Student: What are the two sequences?

Tutor: The target is a DUF1636 domain-containing protein from Alphaproteobacteria, possibly just one domain of it: MTTQLTICLTCQKNTGTELYNIMTELGTPDGVKIEGFDCLWSCSSACSVQIKSPGKCGYHLGGFTATEDHAAALIDFAGEYHLSATGEVSFDLWPEAIKGHFMARIPPLK

The starting design is a 65-residue minibinder: SEAEKREYARIMARNMVRTLAEEPVISATVIEKLSEKEFVVEVIGSEDTYPIEVRYDPNYKPAPN

The predicted pose of the binder on its target:
């Protein structure tokens, strides 16, 4: 079972690529895979990020910048997502830097 | 206005199904208001129906396609 964290690479210059590089340097938990994607249909925001896994709910988060704080927070959130059987992450477990970045949630994916 | 927020939510939810579920979308309709900025949108895709929770952000404009 693998959690996919997808970063929009083309939103607002190359912010997504830079964020991807920072996250790669920090490292992710086992079972969490970082991928880039050309467009997440969120062009007017800073970097958008989607998190999904088969059988779990999906998250769409936005407004991230290429900073270590955001990268670490996204990694932490993805880790909690990975450990969650349903993909839902209790608000108490949200890193502070993720709060306010929620944009949408989709029920469990096939 | 609330009409603008509802349209935002409808478009955002449609895009979520297209990108995360990877399904063509037949329709998207706001079916519930959870708070001043949060809505549930019923998205009918080609294979399934998805209730999508969306939070309105005035600094964010989803792609209209």
């Amino acid at each position: 079972m693998t959690t996919q964290l997808t970063i929009c690479l083309t939103c607002q210059k190359n912010t997504g690529t830079e964020l991807y590089n920072i996250m790669t340097e920090l490292g992710t938990p086992d079972g969490v895979k970082i991928e880039g994607f050309d467009c997440l249909w969120s062009c007017s925001s800073a970097c958008s990020v989607q998190i999904k896994s088969p059988g779990k709910c999906g998250y769409h988060l936005g407004g991230f910048t290429a900073t270590e704080d955001h990268a670490a927070a996204l990694i932490d959130f993805a880790g909690e997502y990975h450990l969650s059987a349903t993909g839902e992450v209790s608000f108490d477990l949200w890193p502070e830097a993720i709060k306010g970045h929620f944009m949408a949630r989709i029920p469990p994916l096939k | 206005s609330e009409a603008e927020k509802r349209e935002y939510a409808r478009i955002m939810a449609r895009n979520m199904v297209r990108t995360l579920a990877e399904e063509p979308v037949i329709s998207a309709t706001v079916i519930e208001k959870l708070s001043e900025k949060e809505f549930v949108v019923e998205v009918i895709g080609s294979e399934d129906t998805y209730p999508i929770e969306v939070r309105y952000d005035p600094n964010y404009k989803p792609a209209p396609n």

The structures and outcomes we discuss are all computed predictions about the interface, not measurements.

Student: Where does the binder sit?

Tutor: It covers target strands carrying Gln50, Lys52, Gly58, His60 and Met103 through Ile106, plus nearby loops. The binder's first helix lays Met12, Met16 and Leu20 on those strands, while its Asn15 and Thr19 meet target Trp41. Its third strand pairs with target Met103 and Arg105 through backbone hydrogen bonds, and its tail reaches back toward Trp41.

Student: The first step is L20M, in the helix. How does it fare?

Tutor: It ranks better and becomes the current lead. Like leucine, Met20 packs against target Gln50, Lys52, Gly58 and Ile106, but it adds a backbone hydrogen bond with Lys52. Binder Met16 also picks up target Tyr59. An unbranched, flexible side chain may settle more easily into this spot.

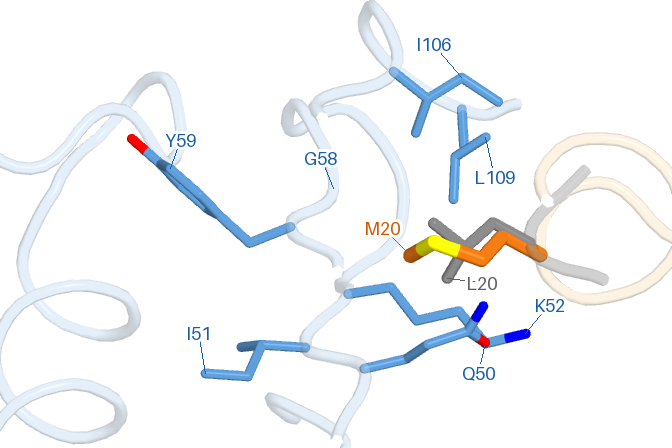
L20M near target Gln50, Lys52, Gly58 and Ile106, with the old side chain in gray, the new one in orange and target residues in blue. Here and below, any dashes link polar atoms that lie close in one sampled model; the text goes by what most predictions agree on, which may be fewer bonds.

Student: What about A63K with N65Y, in the tail?

Tutor: The pair ranks better, and both swaps are carried forward. Asn65 only grazed target Trp41, whereas Tyr65 packs on it. Lys63 keeps alanine's backbone hydrogen bond to Trp41 but loses the packing. Binder Met12 and Met16 gain contact with Trp41 while giving up target His60 and Tyr59, respectively. Covering the large tryptophan ring plausibly helps, though neither swap can be credited alone.

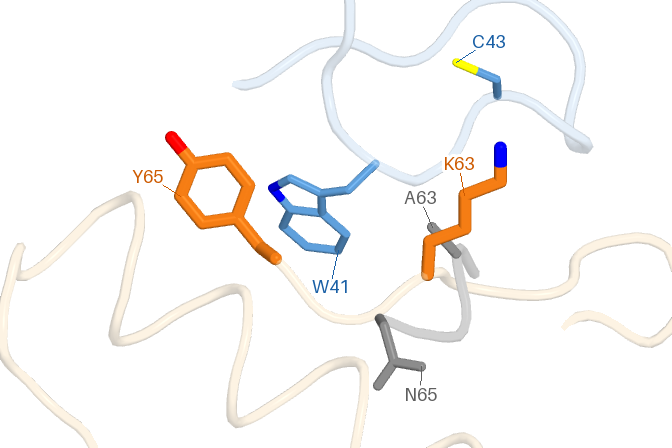
A63K and N65Y beside target Trp41 and Cys43.

Student: And N59Y, in the loop after the third strand?

Tutor: It ranks about level, so Asn59 stays. Asparagine brushes target Ser44 and Ser45, and tyrosine makes backbone hydrogen bonds with them. Those bonds may be worth little where water can supply similar ones.

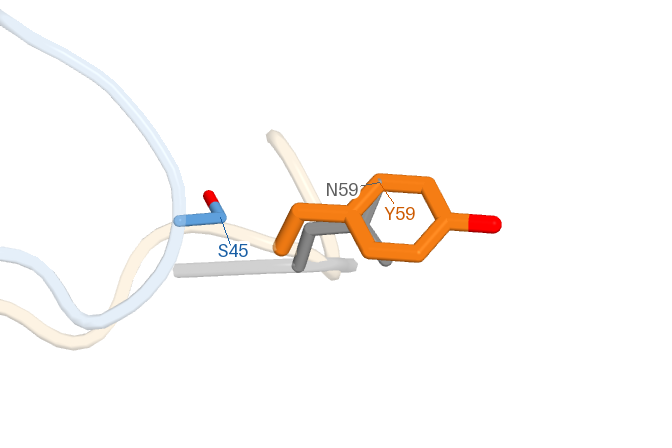
N59Y with target Ser45.

Student: Next door, what does Y60A do?

Tutor: It ranks better, and Ala60 joins the current lead. Tyr60 packed against target Ser42, Ser44, Ser45 and Met103, while alanine only skims Ser45 and Met103. Lost contacts don't explain a gain, but one inference is that a large side chain crowds this spot.

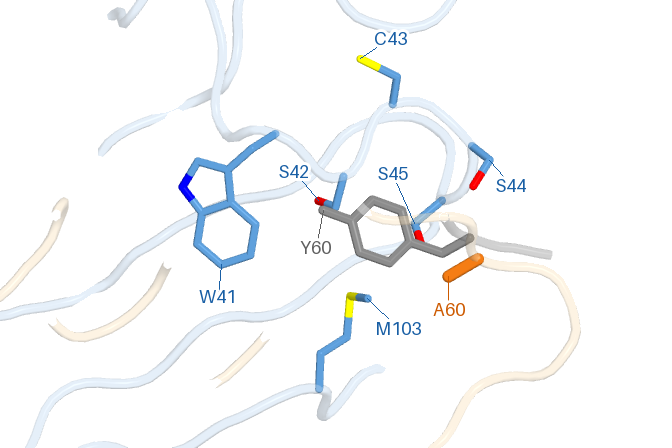
Y60A among target Trp41, Ser42, Ser44, Ser45 and Met103.

Student: Suppose V17M and A21P in the helix come with Y50W in the third strand?

Tutor: That ranks far worse, with no reliable placement of the binder, and is dropped. Val17 and Ala21 lay lightly against target Ile106, and Tyr50 packed on Ile106 and Pro107. Proline could distort the helix, or the larger side chains might not fit, but there are no trustworthy new contacts to tell us.

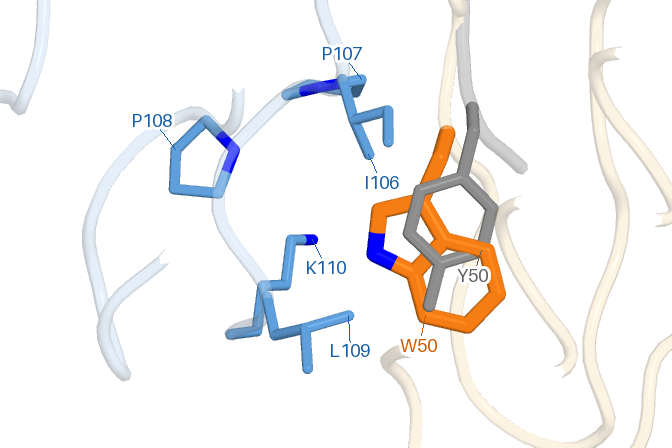
Y50W near target Ile106, Pro107, Leu109 and Lys110.

Student: How do M20F, N59H and K63V do together?

Tutor: The ranking hardly moves, and the current lead stands. Phe20 meets the same target residues as methionine, His59 loses a backbone hydrogen bond with target Ser44, and Val63 packs and hydrogen-bonds with target Trp41, which Lys63 only grazes in this comparison. Binder Thr19 switches its hydrogen bond from target Gln50 to Trp41. Binder Asp48 loses its salt bridge to target Lys110, and binder Tyr50 leaves target Pro107. Gains and losses may cancel.

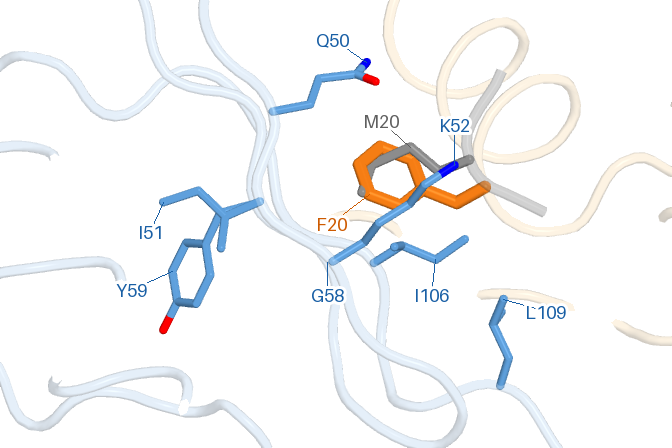
M20F near target Gln50, Lys52, Gly58 and Ile106.

Student: What happens with K63L alone?

Tutor: It ranks worse, so lysine remains. Leu63 replaces a faint touch on target Trp41 with packing and a backbone hydrogen bond, and binder Thr19 gains a hydrogen bond to Trp41 too. The contacts look favorable and don't account for the drop.

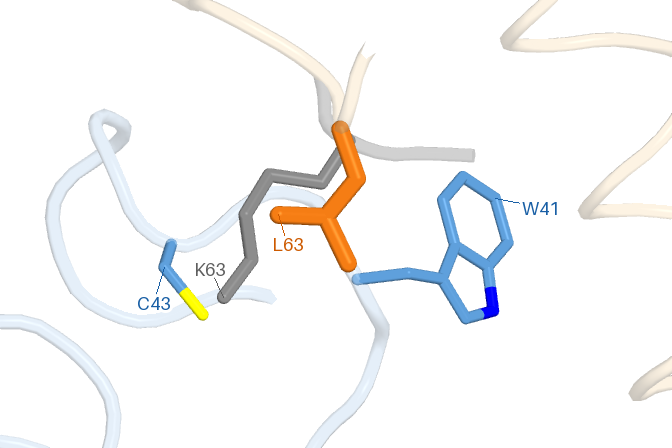
K63L beside target Trp41 and Cys43.

Student: Then there is E47M in a loop, with E53M and R55I in the third strand.

Tutor: This set ranks far worse and isn't kept. Glu47 formed a salt bridge with target Lys110, and Glu53 with target Arg105, which methionines cannot do. Met53 and Ile55 preserve the backbone pairing and still pack on target Phe102, though binder Tyr50 loses target Pro107. Removing acidic partners for the target's positive charges is a likely cause, but the swaps aren't separated.

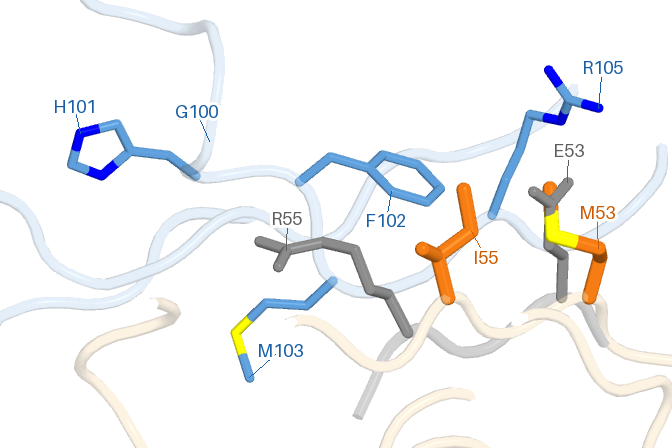
E53M and R55I opposite target Phe102, Met103 and Arg105.

Student: Back in the tail, what about P62S?

Tutor: Serine ranks worse, and proline stays. Pro62 lightly touched target Trp41 and Ser42. Ser62 instead makes a backbone hydrogen bond with target Ser44, while binder Met20 loses target Ile106. Proline's rigid ring may help hold the tail in a useful shape.

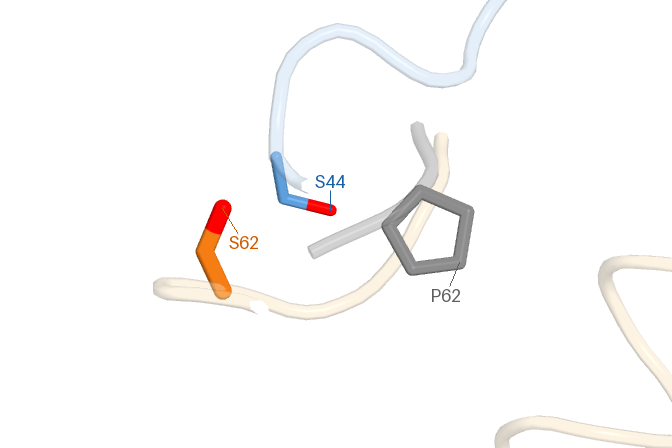
P62S near target Ser44, with the old binder laid onto the new pose.

Student: And A21M, K61E and K63R together?

Tutor: They rank far worse and are discarded, as the prediction finds no convincing binding arrangement. Beforehand, Ala21 just reached target Ile106 and Leu109, Lys61 had no stable contact, and Lys63 grazed target Trp41. Such slight contacts don't reveal which swap matters.

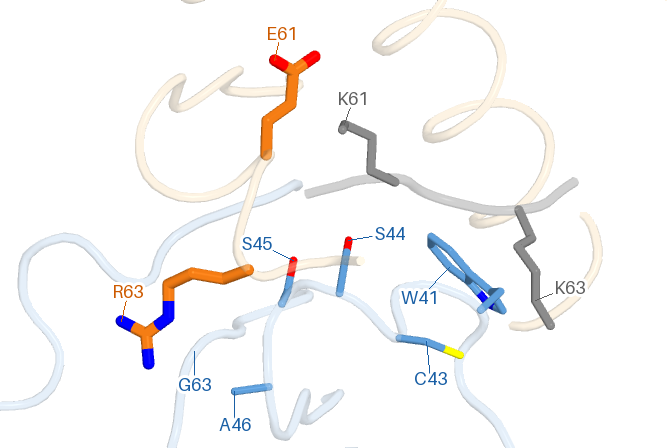
K63R and K61E near target Trp41, Ser44 and Ser45, with the variant laid onto the earlier design's pose.

Student: What does A60L give?

Tutor: A design that ranks worse, leaving alanine in place. Where Ala60 skimmed target Ser45 and Met103, leucine packs on Gly62 and Met103. Binder Met12 and Met16 gain contacts too, but binder Tyr50 loses target Pro107. As with tyrosine, bulk here may nudge the binder away from its preferred fit.

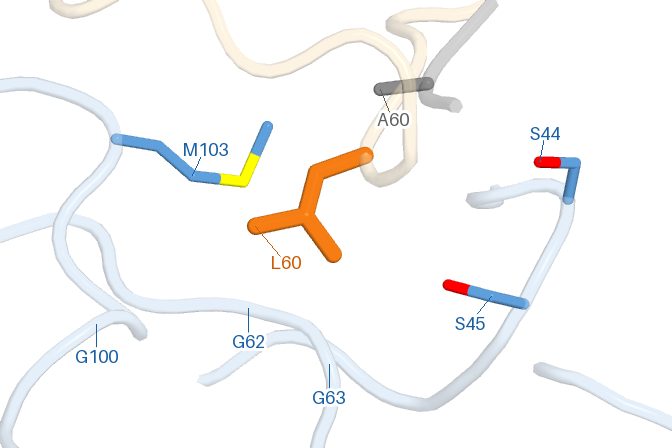
A60L near target Ser44, Ser45, Gly62 and Met103.

Student: How about S1G at the binder's start, P24E in a loop and L34K in its first strand?

Tutor: Together they rank better, and all three enter the current lead. None has a lasting contact with the target before or after, so contacts offer no explanation. An effect on the binder's own fold or surface charge is possible.

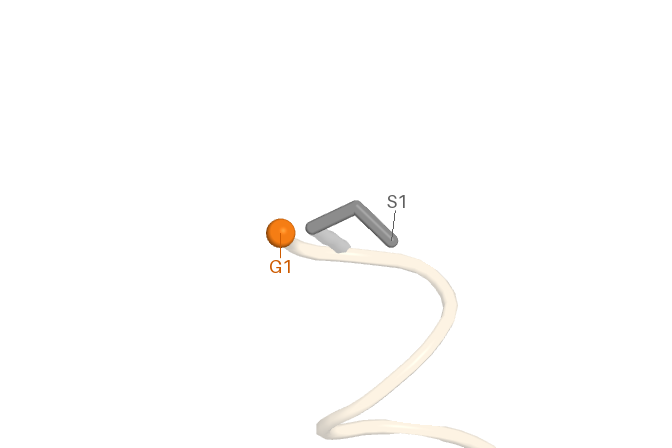
S1G, with no target residue close enough to be drawn.

Student: Now take Y50V, A60K and K61G.

Tutor: The result ranks far worse, with the binder's position left uncertain, so nothing is adopted. Tyr50 had packed on target Ile106 and Pro107, Ala60 had brushed Ser44 and Met103, and Lys61 had brushed Ser44. Valine offers less packing surface, lysine adds bulk at 60, and glycine loosens the loop. Any of these could contribute.

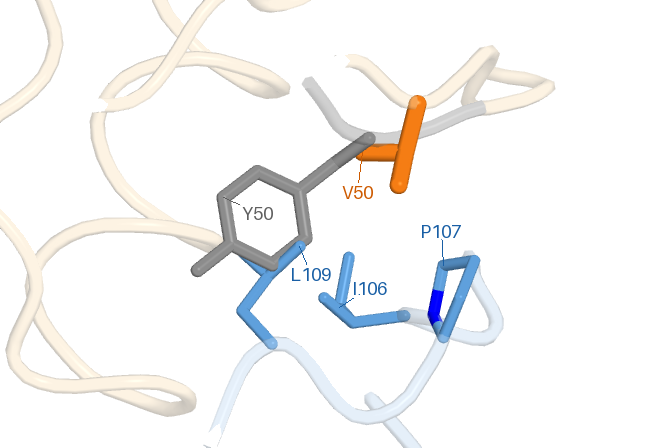
Y50V near target Ile106, Pro107 and Leu109.

Student: What comes of V54A and R55Y in the third strand, plus A60E?

Tutor: That combination ranks worse and is set aside. Ala54, like valine, is only marginally in contact with target Met103 and Ala104. Tyr55 keeps arginine's backbone bond to Met103 and its packing on Phe102, and adds packing on Met103. Glu60 also presses on Met103, which alanine only skimmed. Crowding at 60 would fit again, but isn't isolated here.

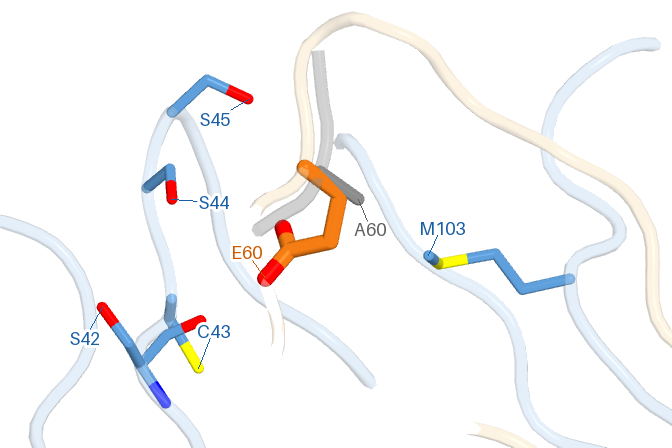
A60E near target Ser42, Ser44, Ser45 and Met103.

Student: And T19A, in the helix?

Tutor: Alanine ranks worse, so threonine is retained. Both pack on target Trp41, but only threonine has a hydroxyl to hydrogen-bond with target Gln50. Losing that bond is the simplest explanation.

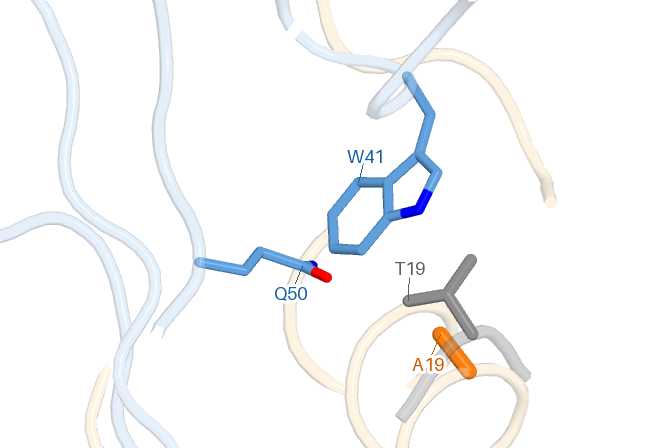
T19A with target Trp41 and Gln50.

Student: What about N59T?

Tutor: It ranks much the same, and Asn59 stays. Threonine turns a light touch on target Ser44 and Ser45 into a backbone hydrogen bond with Ser44. As with tyrosine, the extra bonding brings no clear benefit.

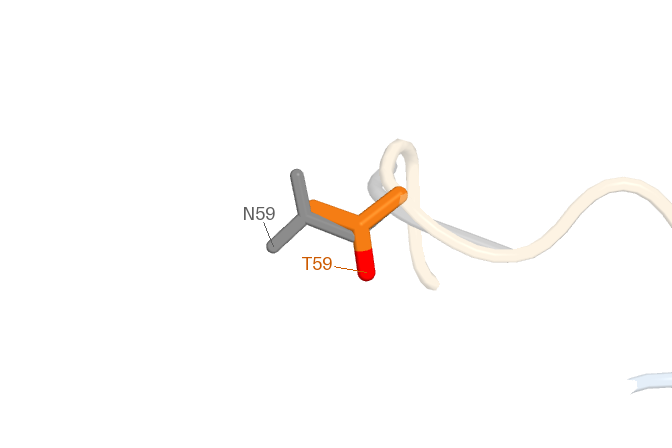
N59T, with no target residue close enough to be drawn.

Student: Which design comes out best overall?

Tutor: The one carrying S1G, L20M, P24E, L34K, Y60A, A63K and N65Y. It ranks far better than the start, and its interface is predicted with confidence. Its sequence is: GEAEKREYARIMARNMVRTMAEEEVISATVIEKKSEKEFVVEVIGSEDTYPIEVRYDPNAKPKPY

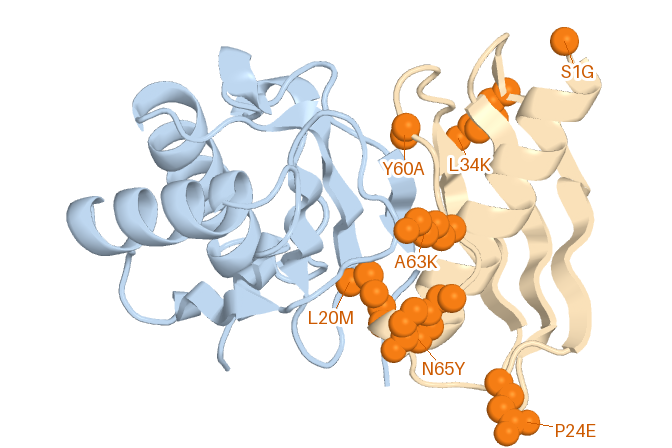
The whole final complex, with the target in pale blue, the binder in pale orange and side chains that differ from the start as orange spheres.

Student: So what does this target want from a binder?

Tutor: The predictions favor a helix with hydrophobic side chains at 12, 16 and 20, covering target Met103, Ala104 and Ile106, with methionine preferred to leucine at 20. They favor cover for target Trp41, supplied by the helix, including Asn15, and by aromatic Tyr65. Position 19 does better with threonine, which can also hydrogen-bond to target Gln50.

In the third strand, the favored design pairs the backbone at 53 and 55 with target Arg105 and Met103, and packs Tyr50, Pro51 and Ile52 against target Ile106 and Pro107. Acidic Glu53 and Asp48 meet target Arg105 and Lys110. Support for Tyr50 and the acidic side chains is less direct, since the steps that changed such residues combined several swaps.

In the tail, the predictions favor a small residue at 60, proline at 62, and lysine over leucine at 63, while 59 tolerates variety. They argue against adding bulk at 60, removing the hydroxyl at 19 and, more tentatively, stripping the charges that face the target's basic residues. Extra contacts alone are no assurance of stronger predicted binding.